Side-chain edits in a minibinder against a Sphingomonas response regulator

Our target was a DNA-binding NtrC family response regulator from Sphingomonas, or possibly one domain of it, with this sequence: MGQSNPIGSNTVLIVEPEALVRFDMIAFFEEREWRVYEAEDADQAMDILDQRKDIRVVLIDAMASGRMDGLKLAHYVRERFPPTLLFVVSGNAPIPQDALPQKATFLPKPFDLHRVMRQIEQSPVTP

We started from a minibinder of 64 residues: MSKKKLNPKEEKKMRKRYKKMYEYLLKDNSPEEAKRRMREYVKENPKMFGAGAYLLEEFFKALQ

Computed backbone of the complex, before any changes:
């Protein structure tokens, strides 16, 4: 029987510079039996992505620490790992649609992780 | 904002949460920086912690 997400099952990468916000996000997914990788910046995230080919979902805080590294990372993910479900989160001014990579979901803060999970569960895992 | 809002079961859960938060922060922070960050996070999120905020300093004292 095939899996609904054939690439490494339920695996997420969370890129969030604020340690306790990242902790709460990790706890949410781990309670639901997801495998979670965590990164506080784009360098750590790229290292994980290069070593792990089975990440289904990437959540990126675009404006964390006041840098724009999150948007560049989102484009890197879209280019290098096209089947990945990509969520870009920001608490600042809305990100222009043309600044987001194709097929990325923008989530303004505050956002609801249950909404994210529902979207993940409704999305086919396909290349 | 009464200290009596948390029953003993809720207090135990909050102390366990503080322990997990602290252990998580210690991976990359000194004990003092971890405590500072926890105080700020609890202060900034009063709805999430509520009456349980009082237990934070008791948690820190118990670490000694």
């Amino acid at each position: 029987m095939g899996q609904s997400n054939p690439i490494g099952s339920n695996t997420v990468l969370i890129v969030e510079p604020e340690a306790l916000v990242r902790f709460d996000m990790i706890a949410f997914f781990e309670e639901r039996e997801w495998r979670v990788y965590e990164a506080e910046d784009a360098d750590q995230a790229m290292d994980i992505l290069d070593q792990r080919k089975d990440i289904r979902v990437v959540l990126i805080d675009a404006m964390a620490s006041g840098r724009m590294d999150g948007l560049k990372l989102a484009h890197y993910v879209r280019e290098r790992f096209p089947p990945t479900l990509l969520f870009v989160v920001s608490g600042n001014a809305p990100i222009p649609q043309d600044a987001l990579p194709q097929k990325a979901t923008f989530l303004p803060k505050p956002f609801d992780l249950h909404r994210v999970m529902r979207q993940i569960e409704q999305s086919p895992v396909t290349p | 904002m009464s200290k009596k809002k948390l029953n003993p079961k809720e207090e135990k859960k909050m102390r366990k949460r503080y322990k997990k938060m602290y252990e998580y922060l210690l991976k990359d922070n000194s004990p003092e920086e971890a405590k500072r960050r926890m105080r700020e996070y609890v202060k900034e999120n009063p709805k999430m912690f509520g009456a349980g905020a009082y237990l934070l300093e008791e948690f820190f004292k118990a670490l000694q």

The site centered on a helical stretch of the target, where the nonpolar A19, L20, F23 and I26 lay alongside the charged R22 and D24. It extended to the target's E38, on a strand, and E40, in a loop.

The binder's first helix supplied most of the starting contacts. Its R17 formed a salt bridge with target D24, K20 lay against target F23, and M21 touched both L20 and F23 of the target. Binder Y24 rested against target A19, F23, I26 and E38, with hydrogen bonds to R22 and E38. Binder L25 met target L20, while binder D28 sat near the like charge of target E40. From the second helix, binder Y41 leaned on target L20 and D24 and hydrogen-bonded to the latter.

Keep in mind that every structure and outcome here was predicted by a model, and none was tested in an experiment. Each trial made one edit to the best design so far, which I will call the baseline.

The first trial was M38Y, in the binder's second helix, and the verdict on predicted binding was that it worsened. The methionine had only grazed target L20, and with tyrosine there the binder could not be placed reliably on the target. Such a faint original contact did not explain the loss, though a rigid ring may have fitted poorly where a flexible chain had been.

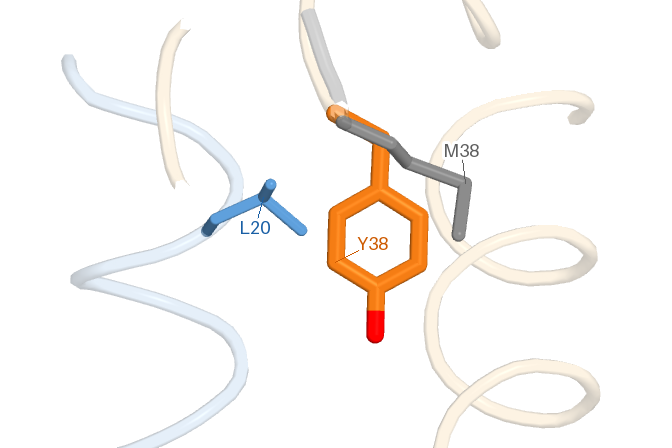
M38Y is shown near target L20, with the variant laid onto the earlier design's pose, the old side chain in gray, the new one in orange and the target residue in blue. The close-ups each come from a single predicted structure, whose polar contacts are dashed; the text goes by what most predictions agree on, which may be fewer bonds.

The L25Q variant, altered in the first helix, was compared with the baseline, and its predicted binding was judged far worse. Binder L25 had nestled against target L20, one leucine against another, whereas the variant had no dependable bound arrangement. Glutamine is roughly similar in size but ends in a polar amide, which was probably a poor partner for that hydrocarbon surface.

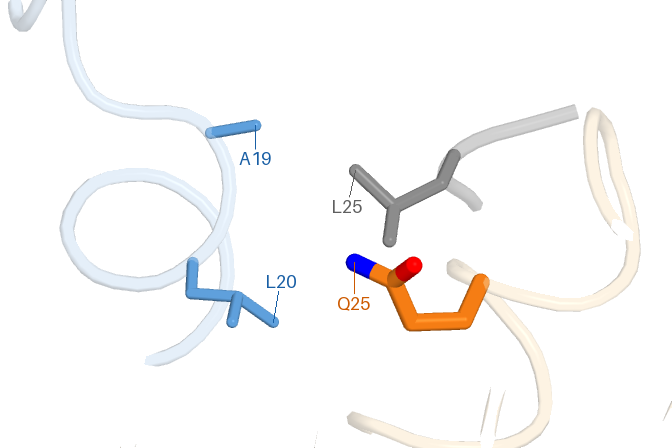
L25Q is shown with target A19 and L20.

The binder with Y41F, in the second helix, was predicted to be weaker than the baseline. The tyrosine had lain against target L20 and D24 and made a hydrogen bond to D24. Phenylalanine keeps the ring and lacks only the hydroxyl, so the missing hydrogen bond was the natural suspect, although the variant's placement was too uncertain to show what the ring still touched.

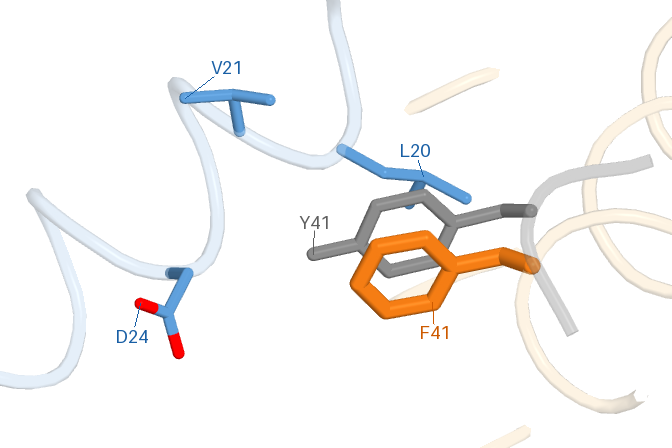
Y41F is shown with target L20, V21 and D24.

For the M1L variant, at the binder's amino terminus, the computed affinity held about steady. Neither methionine nor leucine made a lasting contact with the target from this loop position, so there was presumably little for the exchange to alter. The starting design remained the baseline.

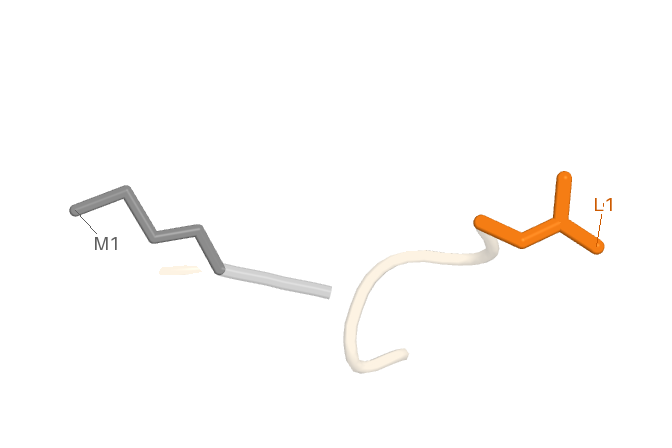
M1L is shown with the old binder laid onto the new pose and no target residue close enough to draw.

The effect of R37E, in the second helix, on modelled binding was favorable. The arginine had just brushed target L20, and the glutamate brushed A19 and L20, too small a difference to account for the gain. Reversing the charge might have suited the binder's own surface, which was rich in lysine and arginine, but that was conjecture. R37E was carried forward into the new baseline.

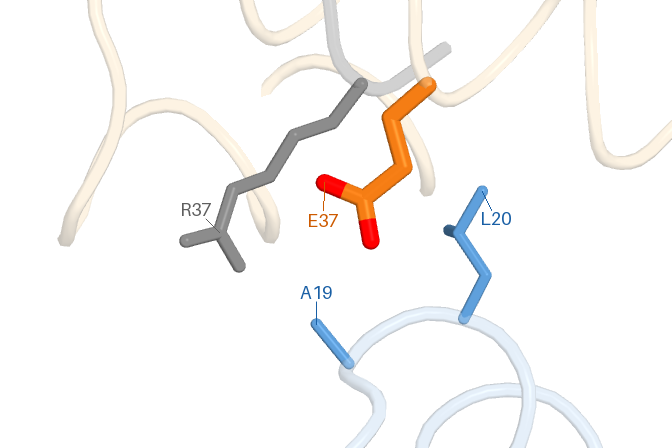
R37E is shown with target A19 and L20.

Next came Y41V, and the verdict was that predicted binding worsened greatly. In this baseline, binder Y41 touched target L20 and D24 and hydrogen-bonded both to D24 and to the backbone of L20. With valine, the model settled on no convincing complex. A short, branched side chain without a hydroxyl could not supply those hydrogen bonds, and it probably fell short of the surface that the ring had covered.

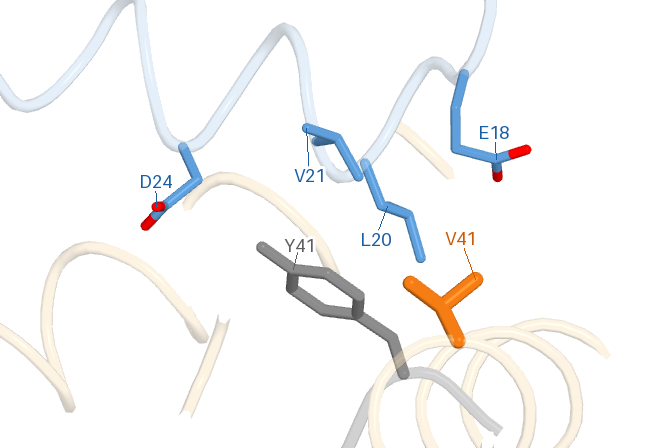
Y41V is shown with target E18, L20, V21 and D24.

The Y24N variant, in the first helix, was weighed against the baseline, and its computed binding was far worse. Binder Y24 had spanned target A19, F23 and E38 while hydrogen-bonding to R22 and E38, and the variant could not be positioned with confidence. Asparagine can make hydrogen bonds too, but it likely lacked both the reach to find those partners and the broad face to cover the nonpolar residues.

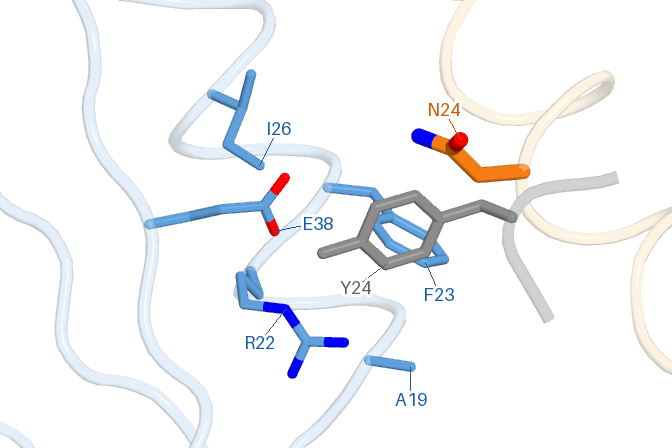
Y24N is shown with target A19, R22, F23, I26 and E38.

With Y24L at the same position, the binder was predicted to be far weaker than the baseline. No trustworthy set of contacts emerged to compare with the tyrosine's. Leucine offers a nonpolar surface that could in principle suit target A19 and F23, but it has no flat ring and no polar group for R22 and E38. Hydrophobic character alone was apparently not enough.

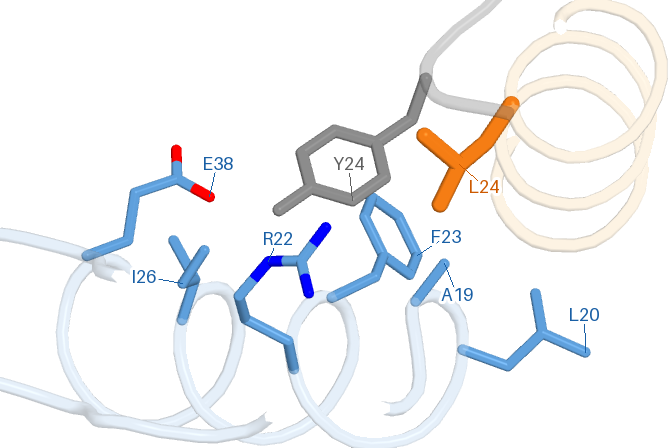
Y24L is shown with target A19, L20, R22, F23, I26 and E38.

For the L25F variant, one residue along, the expected affinity declined sharply. Where the leucine had made a defined contact with target L20, the phenylalanine left the whole binding arrangement in doubt. This replacement was nonpolar, so polarity could not be the entire story at binder position 25. Size and shape seemed to count as well, and the ring may have been too bulky for the space.

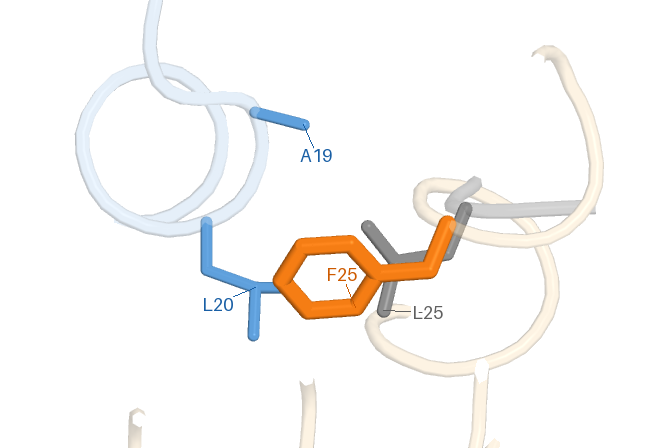
L25F is shown near target A19 and L20, with the variant laid onto the earlier design's pose.

The effect of Y41A, back in the second helix, on predicted binding was severely detrimental. Alanine removed the ring that had rested on target L20 and D24, along with the hydroxyl available for hydrogen bonds to them, and no reliable complex was found. Because a methyl group is unlikely to crowd anything, this suggested that valine, too, had suffered mainly from losing what the tyrosine provided.

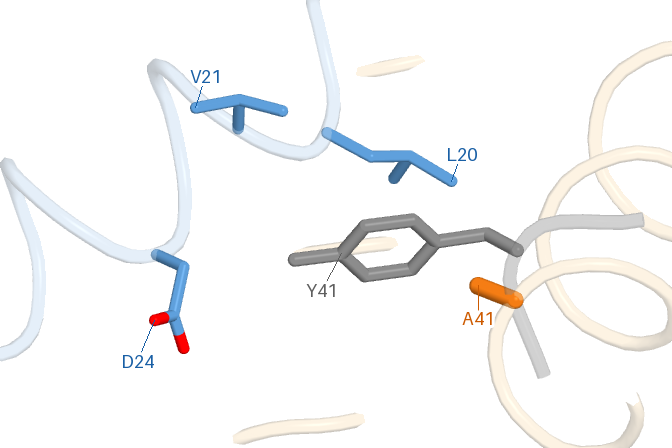
Y41A is shown with target L20, V21 and D24.

For L25A, in the first helix, the computed verdict was much worse binding. The leucine had reached across to target L20, and with alanine the binder's position became uncertain. Alanine is very comfortable in a helix, so a gap in the nonpolar contact seemed a likelier cause than damage to the helix itself.

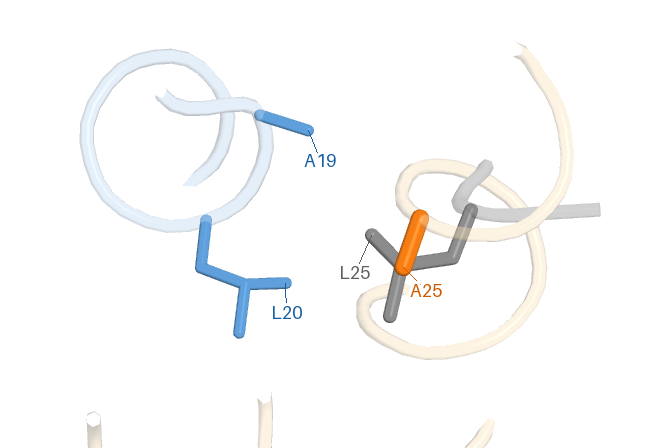
L25A is shown with target A19 and L20.

The L25R variant was then set against the baseline, and its modelled binding was judged far worse. A long, positively charged side chain replaced the leucine facing target L20, and the model gave no clear answer about where the binder sat. The site did contain acidic residues, but this position's partner was nonpolar, and burying a charge against it would probably have been costly.

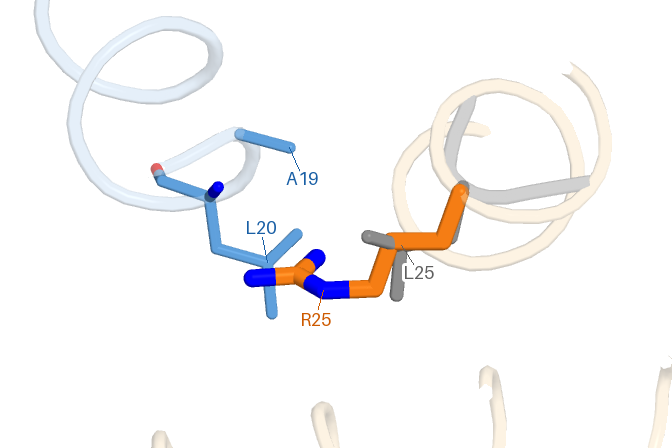
L25R is shown near target A19 and L20, with the variant laid onto the earlier design's pose.

The binder with M48K, in a loop after the second helix, was predicted to be stronger than the baseline. The methionine had made only glancing contact with target D24, whereas the lysine formed a salt bridge with it. Both side chains are long and flexible, but lysine ends in a positive charge, and pairing that charge with the aspartate plausibly produced the gain. M48K joined R37E in the baseline.

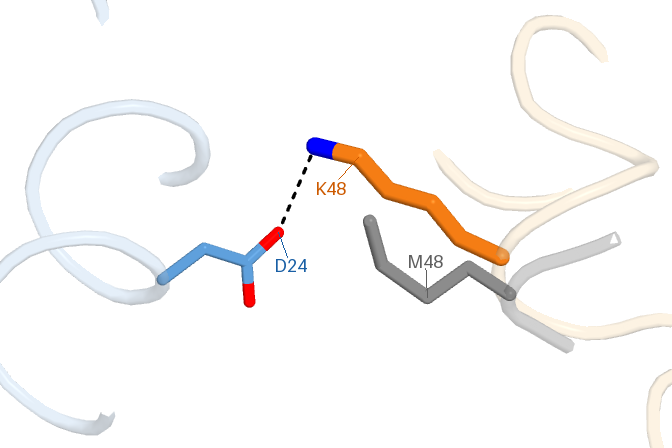
M48K is shown with target D24.

For the Y24I variant, in the first helix, the predicted affinity fell steeply. The tyrosine had covered target A19, F23, I26 and E38 and held its hydrogen bonds to R22 and E38, while the isoleucine variant had no well-defined place on the target. Like leucine, isoleucine offers neither a ring nor a hydroxyl, which pointed again to a need for more than a greasy side chain.

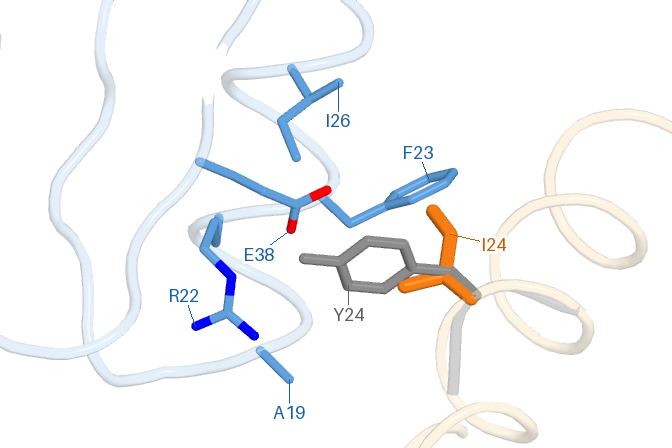
Y24I is shown near target A19, R22, F23, I26 and E38, with the variant laid onto the earlier design's pose.

The effect of K4L, in the binder's amino-terminal loop, on computed binding was essentially neutral. Neither residue kept up any contact with the target. Trading a charge for a hydrocarbon is a substantial chemical change, but away from the interface it seemed to matter little. The baseline kept its lysine.

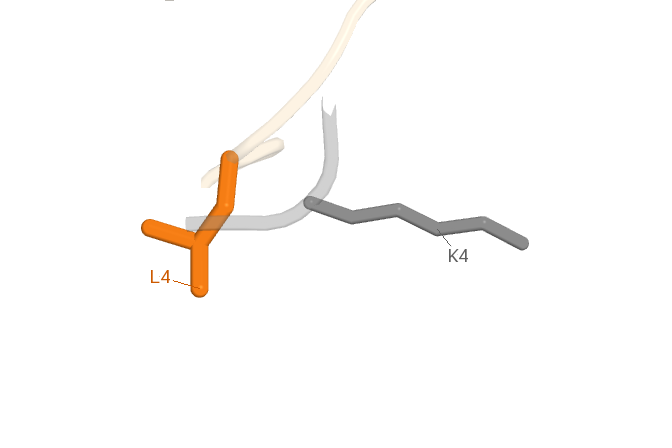
K4L is shown with the old binder laid onto the new pose and no target residue near enough to draw.

With Y41H, in the second helix, the verdict was that predicted binding worsened. The tyrosine had lain against target L20 and D24, with a hydrogen bond to D24. Histidine retained a hydrogen bond to D24, but its ring rested on target L20 and V21 instead. A hydrogen bond alone therefore seemed insufficient, perhaps because the smaller ring no longer lay against the aspartate. Still, the two aromatic replacements here had lost less against their baselines than valine and alanine had.

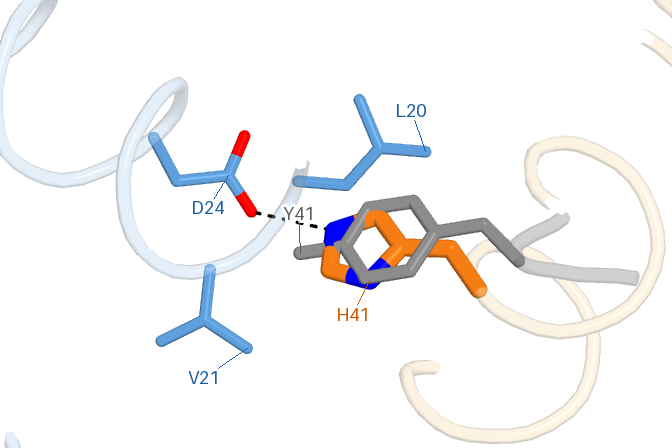
Y41H is shown with target L20, V21 and D24.

The F49Y variant, in the loop beside binder K48, was compared with the baseline, and its predicted binding was judged better. The phenylalanine had made no consistent contact with the target, whereas the tyrosine settled against target D24 and hydrogen-bonded to it. Elsewhere, binder R17 gained a contact with target F23 and a salt bridge with target E31, another helical residue. The added hydroxyl probably gave the ring an anchor on the aspartate, and the new R17 contacts may have contributed too. F49Y was carried forward with R37E and M48K.

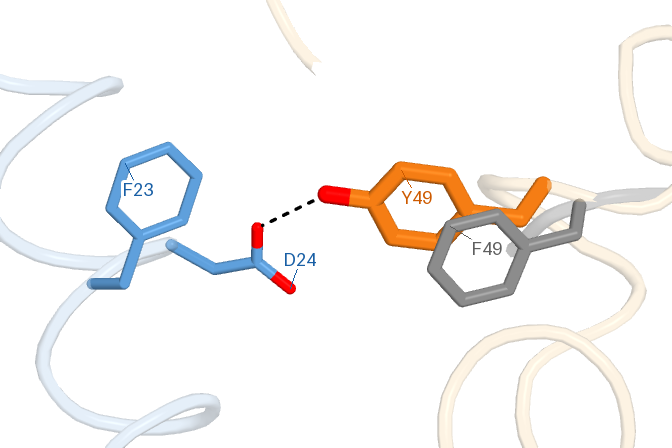
F49Y is shown with target F23 and D24.

The binder with Y24H, in the first helix, was computed to be far weaker than the baseline. Histidine still touched target A19 and F23, and it made a hydrogen bond to the backbone of A19. However, it lost the tyrosine's contacts with target I26 and E38, and the hydrogen bonds to R22 and E38. The smaller ring apparently could not stretch from the target's helix across to its strand, and the backbone bond did not make up the difference.

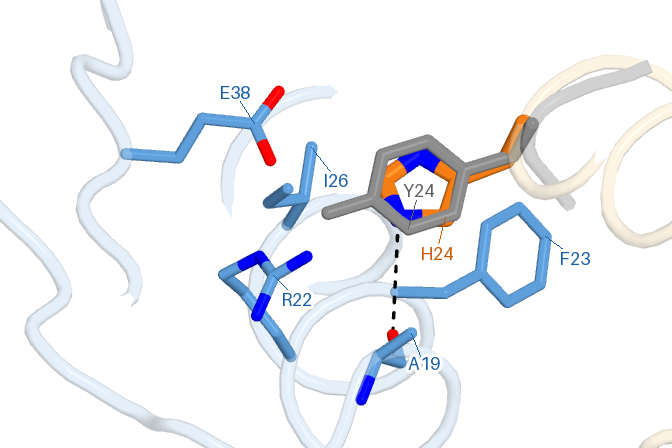
Y24H is shown with target A19, R22, F23, I26 and E38.

For the E37M variant, in the second helix, the expected affinity stayed about the same. The glutamate had skimmed target L20, and the methionine skimmed A19 and L20. Since an uncharged residue did about as well, the earlier gain from R37E may have owed more to removing arginine than to adding a negative charge. The baseline retained E37.

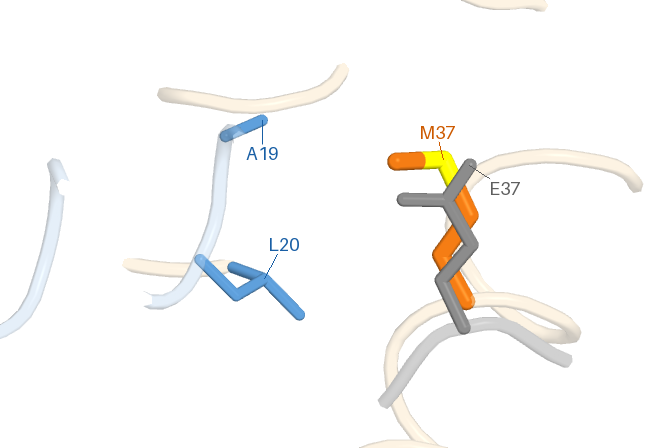
E37M is shown with target A19 and L20.

The best design overall was therefore R37E+M48K+F49Y. It was predicted to bind far better than the start, and its interface was modelled with confidence.

Here is its sequence: MSKKKLNPKEEKKMRKRYKKMYEYLLKDNSPEEAKREMREYVKENPKKYGAGAYLLEEFFKALQ

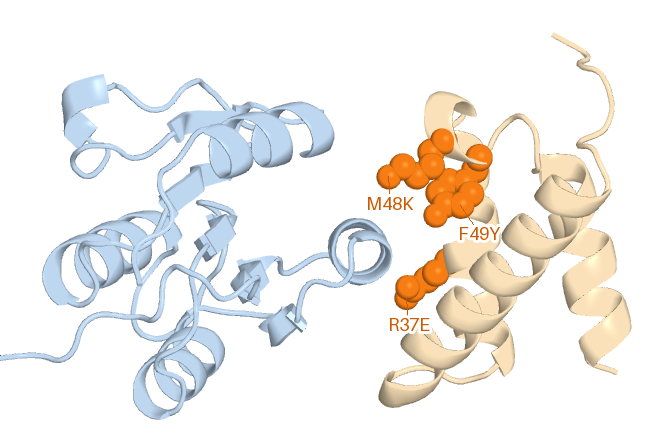
The whole final complex is shown with the target in pale blue, the binder in pale orange and the side chains of R37E+M48K+F49Y as orange spheres.

So what did this target want from a binder? On the binder's first helix, the predictions favored tyrosine at position 24, with a ring to cover target A19, F23 and I26 and the reach to hydrogen-bond with R22 and E38. Beside it, they favored leucine at position 25 against target L20, since the smaller, aromatic, polar and charged replacements all fared far worse. Binder R17, K20 and M21 completed that face, although no trial varied them.

Around target D24, the predictions favored hydrogen-bond donors and positive charge. That meant tyrosine at binder position 41, where both ring and hydroxyl appeared to count, lysine at 48 and tyrosine at 49, alongside the salt bridge from binder R17. At the edge of the interface, binder position 37 did better with glutamate than with arginine, and about equally well with methionine, while the edits at positions 1 and 4 made little difference.

As for what to avoid, the predictions argued against shortening the binder's Y24 or Y41, stripping the hydroxyl from Y41, changing the size or polarity of L25, and putting tyrosine in place of M38. They favored a close nonpolar fit over target L20 and F23, with polar groups on side chains long enough to reach the charged residues around them.